# Antibody Fv variants against an EthD domain-containing protein

Target, an EthD domain-containing protein: MARYKLVAFSNAAEGRDDDFNTWYDQQHLPDVCAIPGFISAERFVCAGEGPHKYMAIYEIETDDFEGMLAEFAKRPGTDLMPISDALDFTTAQVGFWQPAKK

Starting design: VH: QITLKESGPTLVKPTQTLTLTCTFSGFSFSELFVRLSWIRQPPGKALEWLASILYFDVKANNPSLKSRLTVTKDTSKNQVVLTMTNMDPVDTATYYCARDEGLFMMVPIFEVWGQGTLVTVSS VL: DIQMTQSPSSLSTSVGDRVTITCRASQGVQNFFAWYQQKPGKAPKLLIYAASRLQSGVASRFSGSGSGTDFTFTISSLQPEDVATYFCQQFYNRTVTFGQGTKLEIK

This is the structural model for those sequences.
């Protein structure tokens, strides 16, 4: 199986950090990890300067990267992956990464 | 500069199949999380979302029109194609192509629109 | 299916007046909500997203408020170039529905 990571950068809506972190930890991380191929996740808070206060890294192993992307694309905002209004969706950024060769 | 342009027939007969093409520039459809959508507006009436397609052929269709709609892409030509079967005079509308970043955000806020193309369905 | 009902359907008022347009969703859509301006013969233009956030390049006289089912769009002081039809839009739960529009004219 090939290895990937999803790195998600995000901010909470103004004044909503507690709601954001509760939703992220209790609802969002489990929902993303329920996508076939996702193994585990870890969350981080920005330790310095930057445009995002929060970051999550997900570990992924799959033989079907495109099928995994399709599930990731279609679940947000459904009963399978509710999105909180404590997320500032206007600044969120996500990206998929694979091992550098060698 | 991001641009979208709709093209295709302006007159179709009832029962015919409509094929519309959206040609885009200023971005690559291989960019993750880009979504192109088809939206129509009958004269003097509300906008109606028809269908959307993302980079990975993830598609969504308006449930009331699902059986009539097909959306495909041709990345080599920077095009997205809408096919709508069994046209009827009530389908007379201006058809728009629009772009948004839709994957994670769940936000089809249509930031960029084409100029639209009027399609008249009459015998 | 989420229905969007705008009020009023048309409005005629004077330059400098405050304009208020409302939109009601048949079920809660949180803040997954936007407002558009459409001038005759033109494509819609996004004005407000996330219910209350102003799109880049849009004049500050435009604003939006609300969450859940009841949303309000306001022009603080009507300008001649604001003559247009205004639409609300929800995008909750991967569905997209537009309001029927409000036609705004100057007396």
């Amino acid at each position: 199986m090939a290895r990937y990571k999803l790195v998600a950068f995000s901010n909470a809506a103004e004044g909503r950090d507690d709601d954001f972190n509760t939703w992220y930890d209790q609802q969002h991380l489990p929902d993303v990890c329920a996508i076939p191929g996702f193994i585990s996740a870890e969350r981080f808070v920005c330790a310095g300067e930057g445009p995002h206060k929060y970051m999550a890294i997900y570990e992924i192993e799959t033989d079907d990267f495109e099928g995994m992307l399709a599930e990731f694309a279609k679940r947000p905002g459904t009963d399978l992956m509710p999105i909180s209004d404590a997320l500032d969706f206007t600044t969120a950024q996500v990206g998929f990464w694979q091992p550098a060769k060698k | 500069q991001i641009t979208l342009k709709e093209s295709g027939p302006t007159l179709v007969k009832p029962t015919q199949t409509l094929t519309l093409t959206c040609t885009f520039s200023g971005f690559s459809f291989s960019e993750l999380f880009v979504r192109l959508s088809w939206i129509r507006q009958p004269p003097g009436k509300a906008l109606e979302w028809l269908a959307s397609i993302l980079y990975f052929d993830v598609k969504a269709n308006n449930p009331s029109l699902k059986s009539r709609l097909t959306v495909t892409k041709d990345t080599s030509k920077n095009q997205v194609v809408l096919t709508m079967t069994n046209m009827d005079p009530v389908d007379t509308a201006t058809y728009y192509c629009a772009r948004d970043e839709g994957l994670f955000m769940m936000v089809p806020i249509f930031e960029v629109w084409g100029q639209g193309t009027l399609v008249t369905v009459s015998s | 299916d989420i229905q969007m009902t705008q009020s009023p359907s048309s409005l005629s008022t004077s330059v400098g007046d405050r304009v208020t347009i409302t939109c009601r969703a048949s079920q809660g859509v949180q803040n997954f909500f936007a407002w558009y301006q459409q001038k005759p013969g033109k494509a819609p233009k996004l004005l407000i997203y996330a219910a209350s956030r102003l799109q880049s390049g849009v004049a500050s006289r435009f604003s939006g408020s609300g969450s859940g089912t009841d949303f309000t769009f306001t022009i603080s002081s009507l300008q001649p170039e604001d003559v247009a039809t205004y639409f609300c839009q929800q995008f909750y739960n991967r569905t997209v529905t537009f309001g029927q529009g409000t036609k705004l004219e100057i007396k």

The site comprises a helical stretch of the target from Glu66 to Arg75, a loop from Pro76 to Ala92, and a strand bearing Gln93, Val94 and Phe96. Binder residues are marked VH or VL, and all others belong to the target. Numbering is sequential along each chain. All structures and binding effects are computed predictions, not experimental measurements.

## Design 1

Problem: The start is the first working design, and its contacts are unknown because it cannot be placed reliably on the target. Hypothetically, would tryptophan in place of VH Phe104 make binding worse or better?

Solution: Neither, by prediction, so the start stays. The tryptophan rests against Phe72 and Pro76 without evident benefit.

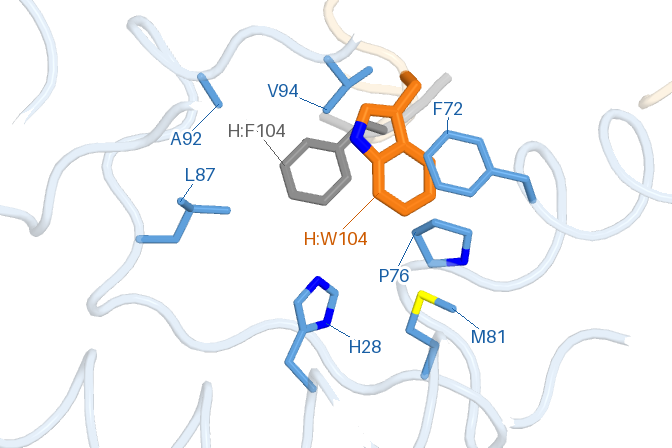
Tryptophan (orange) in place of VH Phe104 (gray), with target residues including Phe72 and Pro76 in blue. In every panel, a dashed line is a polar contact in that particular model; the text counts only contacts that most of the models share.

## Design 2

Problem: Does a variant with isoleucine in place of VL Asn31 retain less affinity than the working design?

Solution: Yes, it is predicted to retain less and is dropped. Neither version has a dependable placement, so contacts cannot explain the loss.

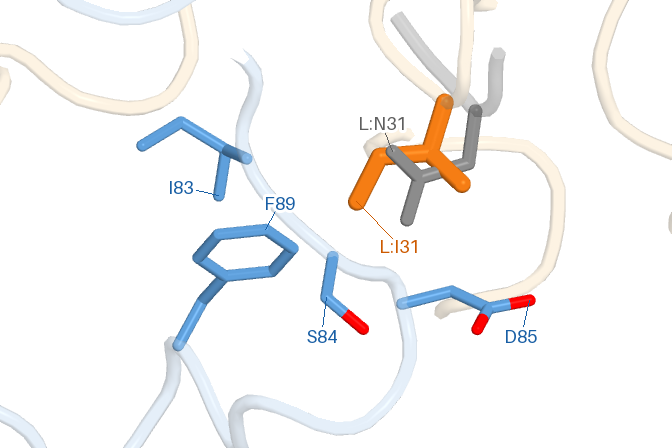
Isoleucine in place of VL Asn31 near Ile83, Asp85 and Phe89, with the old binder overlaid on the new pose.

## Design 3

Problem: Does binding survive intact with threonine in place of VH Leu103?

Solution: Yes, predicted binding is about the same. The threonine only grazes Thr90 and Ala92 and is not kept.

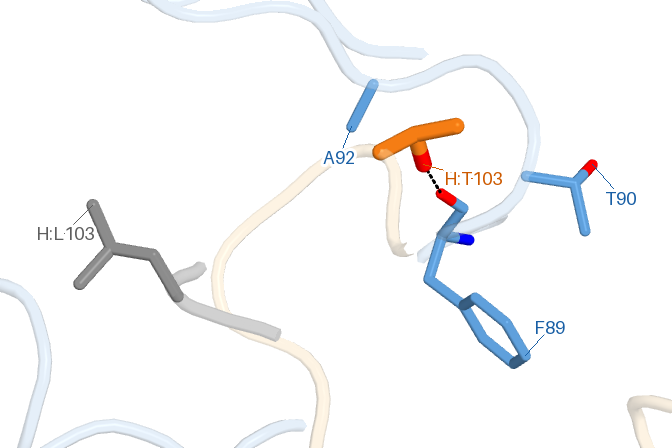
Threonine in place of VH Leu103 near Thr90 and Ala92, with the old binder overlaid on the new pose.

## Design 4

Problem: Would tyrosine in place of VH Phe33, together with isoleucine in place of VH Val107, make binding worse or better?

Solution: Neither, as modelled, and the start stays. The tyrosine meets Val94 and the isoleucine meets Phe89. Both mutations are conservative, which may be why little changes.

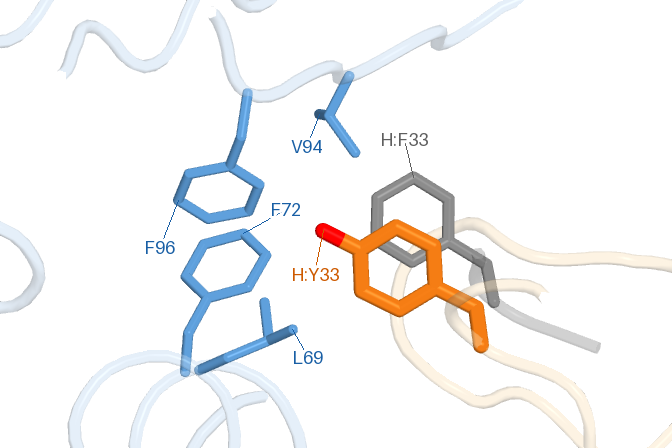
Tyrosine in place of VH Phe33, with Leu69, Phe72, Val94 and Phe96.

## Design 5

Problem: With isoleucine in place of VL Phe32 and asparagine in place of VL Arg94, does the binder retain less affinity?

Solution: No, its computed affinity is about the same, and neither mutation is kept. Its position on the target is too uncertain to assign contacts.

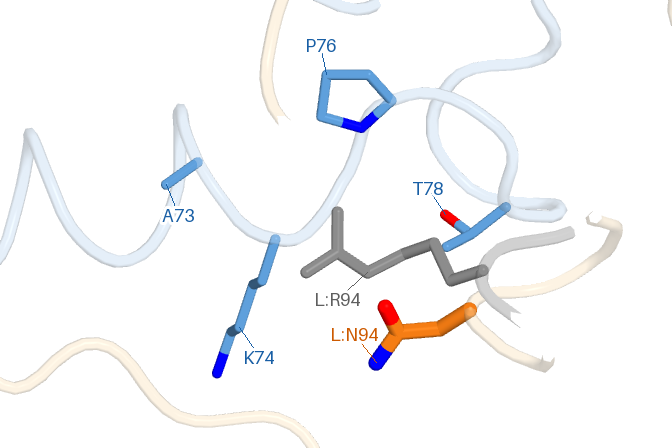
Asparagine in place of VL Arg94, with Ala73, Lys74, Pro76 and Thr78.

## Design 6

Problem: Does binding withstand threonine in place of VH Leu103 combined with tyrosine in place of VL Gln30?

Solution: Yes, it is predicted to hold level. There is no trustworthy pose to interpret, and the start remains the working design.

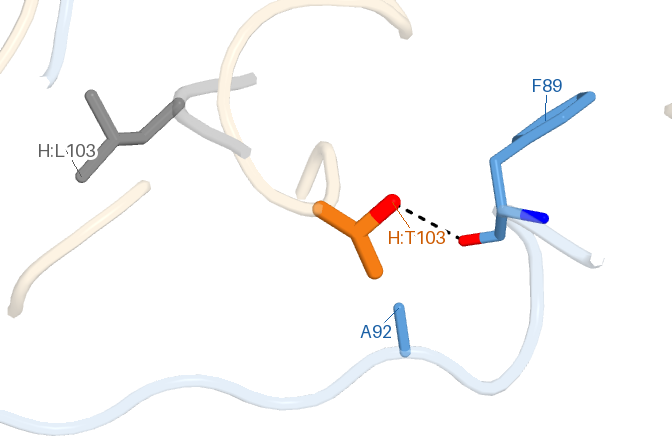
Threonine in place of VH Leu103 near Phe89 and Ala92, with the old binder overlaid on the new pose.

## Design 7

Problem: Hypothetically, would tryptophan in place of VH Met105 weaken or strengthen binding?

Solution: Neither is predicted, so methionine stays. The indole lies against nonpolar Phe72, Pro76 and Val94, but as in design 1, a larger ring on this patch seems insufficient.

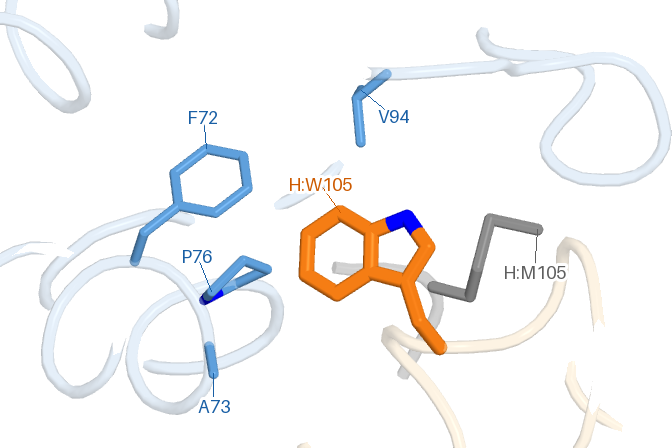
Tryptophan in place of VH Met105 near Phe72, Pro76 and Val94, with the old binder overlaid on the new pose.

## Design 8

Problem: Does a variant with arginine in place of VH Leu103 and glutamine in place of VL Arg94 retain less affinity?

Solution: No, it is predicted to hold more, and it becomes the working design. VL Gln94 packs against Lys74 and Thr78 and hydrogen-bonds to the Pro76 backbone, while VH Arg103 makes no consistent target contact.

A neutral amide plausibly suits the surroundings of Lys74 better than a positive arginine. Asparagine brings no gain alongside a different mutation in design 5, so glutamine's longer reach may also matter. Neither of the present mutations is tested alone, so the credit belongs to the pair.

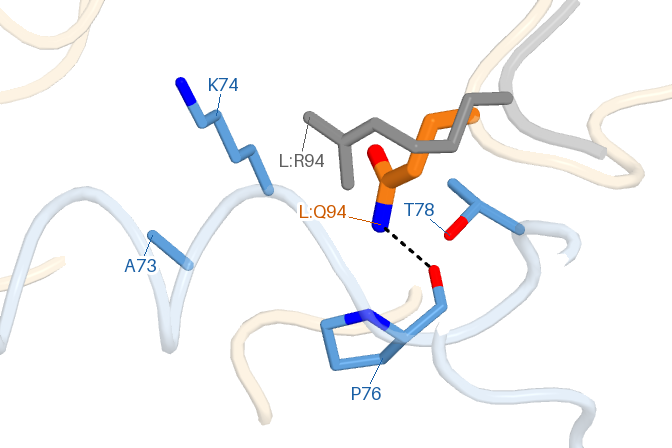
Glutamine in place of VL Arg94, with Ala73, Lys74, Pro76 and Thr78.

## Design 9

Problem: VL Gln30 brushes Ile83 and Asp85. VL Arg53 forms a salt bridge with Asp88 and meets Thr90 through packing and a hydrogen bond. Does binding survive histidine in place of VL Gln30 and asparagine in place of VL Arg53?

Solution: Yes, predicted binding is about level, and the working design stands. The histidine leans on Asp85, the asparagine only skims Thr90, and VL Asn93 loses its packing with Thr78. Either the salt bridge contributes little or the histidine offsets its loss.

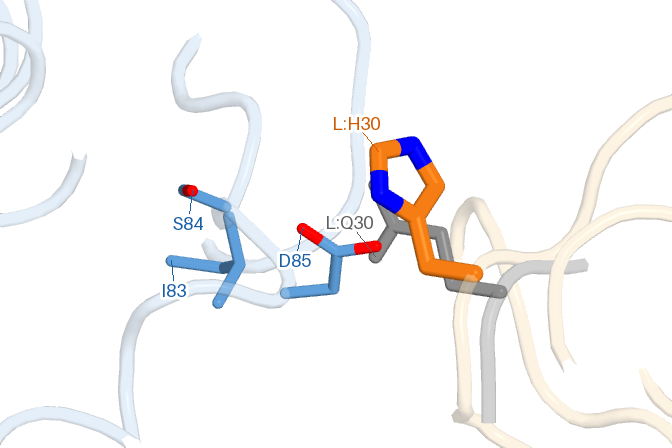
Histidine in place of VL Gln30, with Ile83, Ser84 and Asp85.

## Design 10

Problem: VH Ala60 has no regular target partner, while VL Arg53 engages Asp88 and Thr90. Would tyrosine in place of VH Ala60 and lysine in place of VL Arg53 make binding worse or better?

Solution: Better, by prediction, and both are carried forward. The tyrosine reaches Lys74, and the lysine still rests on Thr90 but lacks arginine's salt bridge and hydrogen bond. VL Asn93 loses a backbone hydrogen bond with Gly77, and both it and VL Gln94 lose packing with Thr78.

An aromatic ring against the long Lys74 side chain may outweigh these losses, though the two mutations are not tested separately.

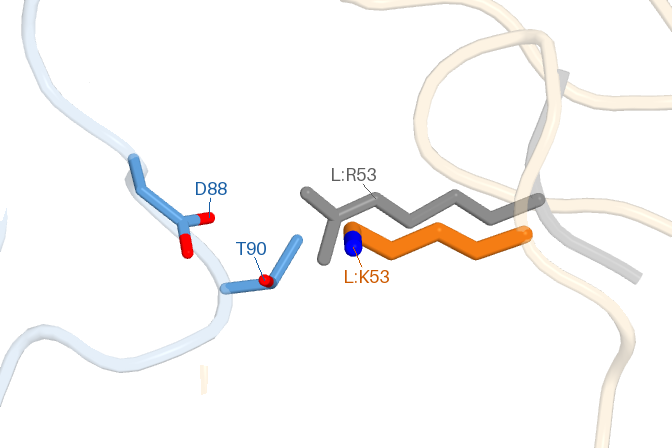
Lysine in place of VL Arg53, with Asp88 and Thr90.

## Design 11

Problem: VL Gln30 now hydrogen-bonds to the Ile83 backbone and sits against Asp85. Does tyrosine in place of VL Gln30 leave less affinity?

Solution: Yes, computed affinity falls, so glutamine stays. The tyrosine makes only glancing contact with Ile83, and the lost bond and packing are the likely cost. The same mutation shows no penalty within design 6, perhaps because that background has no settled interface to disturb.

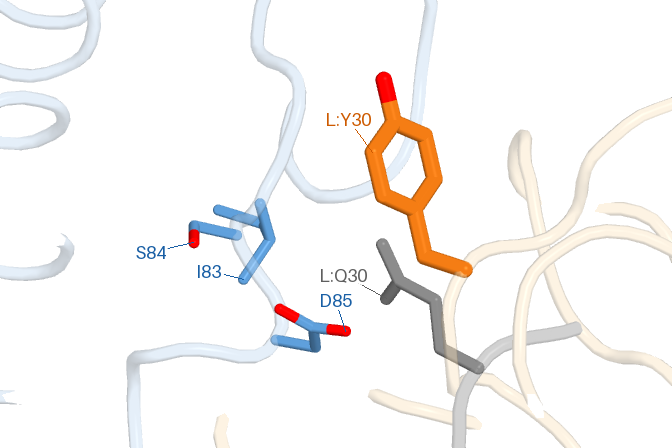
Tyrosine in place of VL Gln30, with Ile83, Ser84 and Asp85.

## Design 12

Problem: VH Phe104 has no lasting contact with the target. Does binding survive intact with tyrosine in its place?

Solution: Yes, it is predicted to be much the same, and phenylalanine stays. The tyrosine packs against Ala92. Together with design 1, this suggests that the position tolerates different aromatic rings.

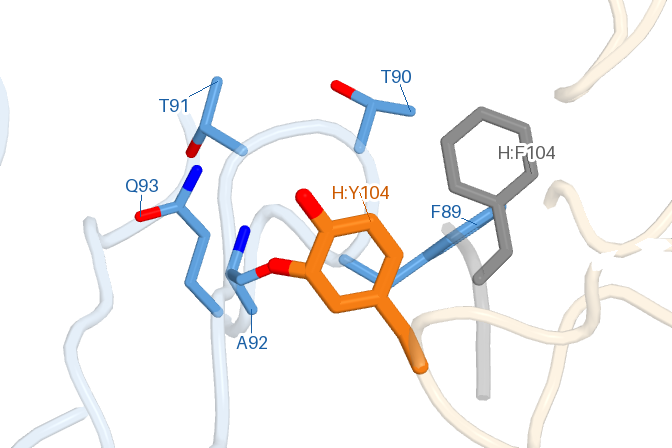
Tyrosine in place of VH Phe104, with Phe89, Thr90, Ala92 and Gln93.

## Design 13

Problem: VH Arg103 lacks a consistent target partner, and VL Lys53 rests on Thr90. Would proline in place of VH Arg103 and phenylalanine in place of VL Lys53 make binding worse or better?

Solution: Worse, as modelled, and both are dropped. The proline meets Ala92, but the phenylalanine only grazes Asp88 and Thr90. Packing is lost between VH Phe33 and Phe72, and between VL Gln30 and Asp85. Proline may distort CDR-H3, or a nonpolar ring may fit poorly beside Asp88 and Thr90.

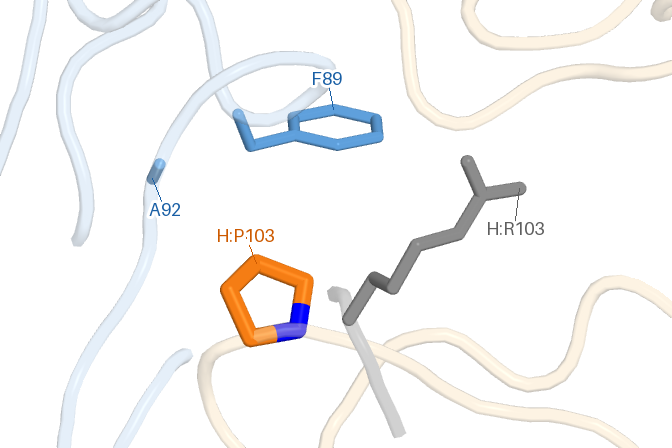
Proline in place of VH Arg103 near Phe89 and Ala92, with the old binder overlaid on the new pose.

## Design 14

Problem: VH Tyr60 lies against Lys74, and VL Asn93 lightly touches Gly77 and Thr78. With histidine in place of VH Tyr60 and threonine in place of VL Asn93, is less affinity retained?

Solution: Yes, less is predicted, and neither is kept. The histidine still meets Lys74 and the threonine brushes Gly77. VL Gln30 gains a hydrogen bond to the Asp85 backbone, while VL Lys53 loses its packing with Thr90. The smaller ring may cover Lys74 less well, but these mixed changes point to no single cause.

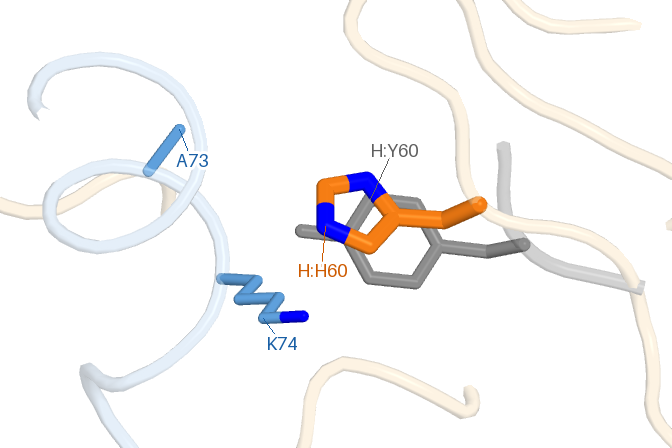
Histidine in place of VH Tyr60, with Ala73 and Lys74.

## Design 15

Problem: VH Pro108, in CDR-H3, makes no sustained target contact. Does binding survive intact with phenylalanine in its place?

Solution: Yes, and predicted binding improves greatly, so the mutation is kept. The phenylalanine has no stable target contact either, but VL Gln94 gains a hydrogen bond to the Ala73 backbone and packing against Lys74. The effect is probably indirect, perhaps through the shape of CDR-H3 or the fit between VH and VL.

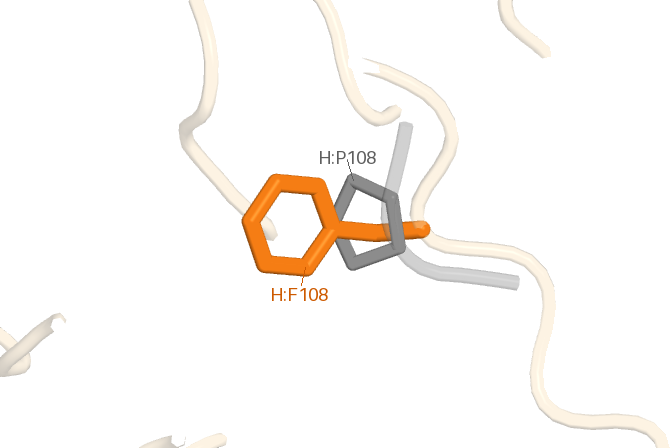
Phenylalanine in place of VH Pro108, with no target residue near enough to draw.

## What this target wants

The best overall is design 15: VH: QITLKESGPTLVKPTQTLTLTCTFSGFSFSELFVRLSWIRQPPGKALEWLASILYFDVKYNNPSLKSRLTVTKDTSKNQVVLTMTNMDPVDTATYYCARDEGRFMMVFIFEVWGQGTLVTVSS VL: DIQMTQSPSSLSTSVGDRVTITCRASQGVQNFFAWYQQKPGKAPKLLIYAASKLQSGVASRFSGSGSGTDFTFTISSLQPEDVATYFCQQFYNQTVTFGQGTKLEIK

It carries VH Tyr60, VH Arg103, VH Phe108, VL Lys53 and VL Gln94. Its interface is modelled with confidence, and it is predicted to bind far better than the start.

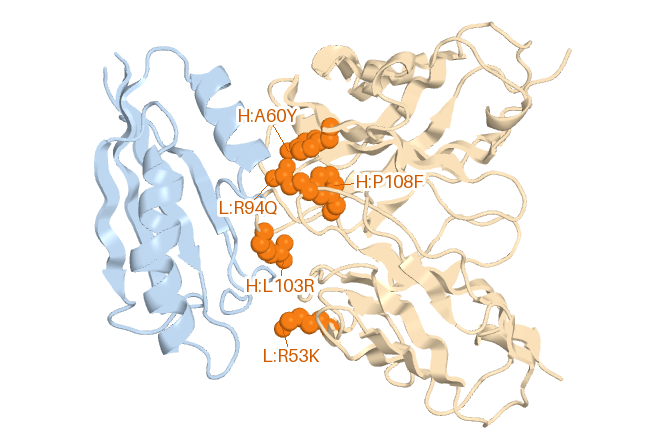
The final complex, with the target pale blue, the binder pale orange and side chains that differ from the start as orange spheres.

The predictions favor nonpolar and aromatic side chains around Phe89, supplied by VH Met106, VH Val107, VL Phe32, VL Ala50 and VL Phe91. Similar packing puts VH Leu32 on Phe96, VH Phe33 on Val94, VH Phe56 on Glu66 and Leu69, and VH Phe104 on Leu87. Most of these positions are never varied alone.

Near Ala73 and Lys74, they favor tyrosine at VH 60 and glutamine at VL 94, each introduced as half of a pair. Both hydrogen-bond to the target backbone in the final model, as VL Gln30 does at Ile83. Lysine at VL 53 covers Thr90 without needing the Asp88 salt bridge. Away from direct contact, phenylalanine at VH 108 gives the clearest single predicted gain.

The predictions argue against tyrosine at VL 30 once the interface is established, and against isoleucine at VL 31. They also disfavor proline at VH 103 paired with phenylalanine at VL 53, and histidine at VH 60 paired with threonine at VL 93. Larger side chains at VH 104 or VH 105 bring no predicted advantage.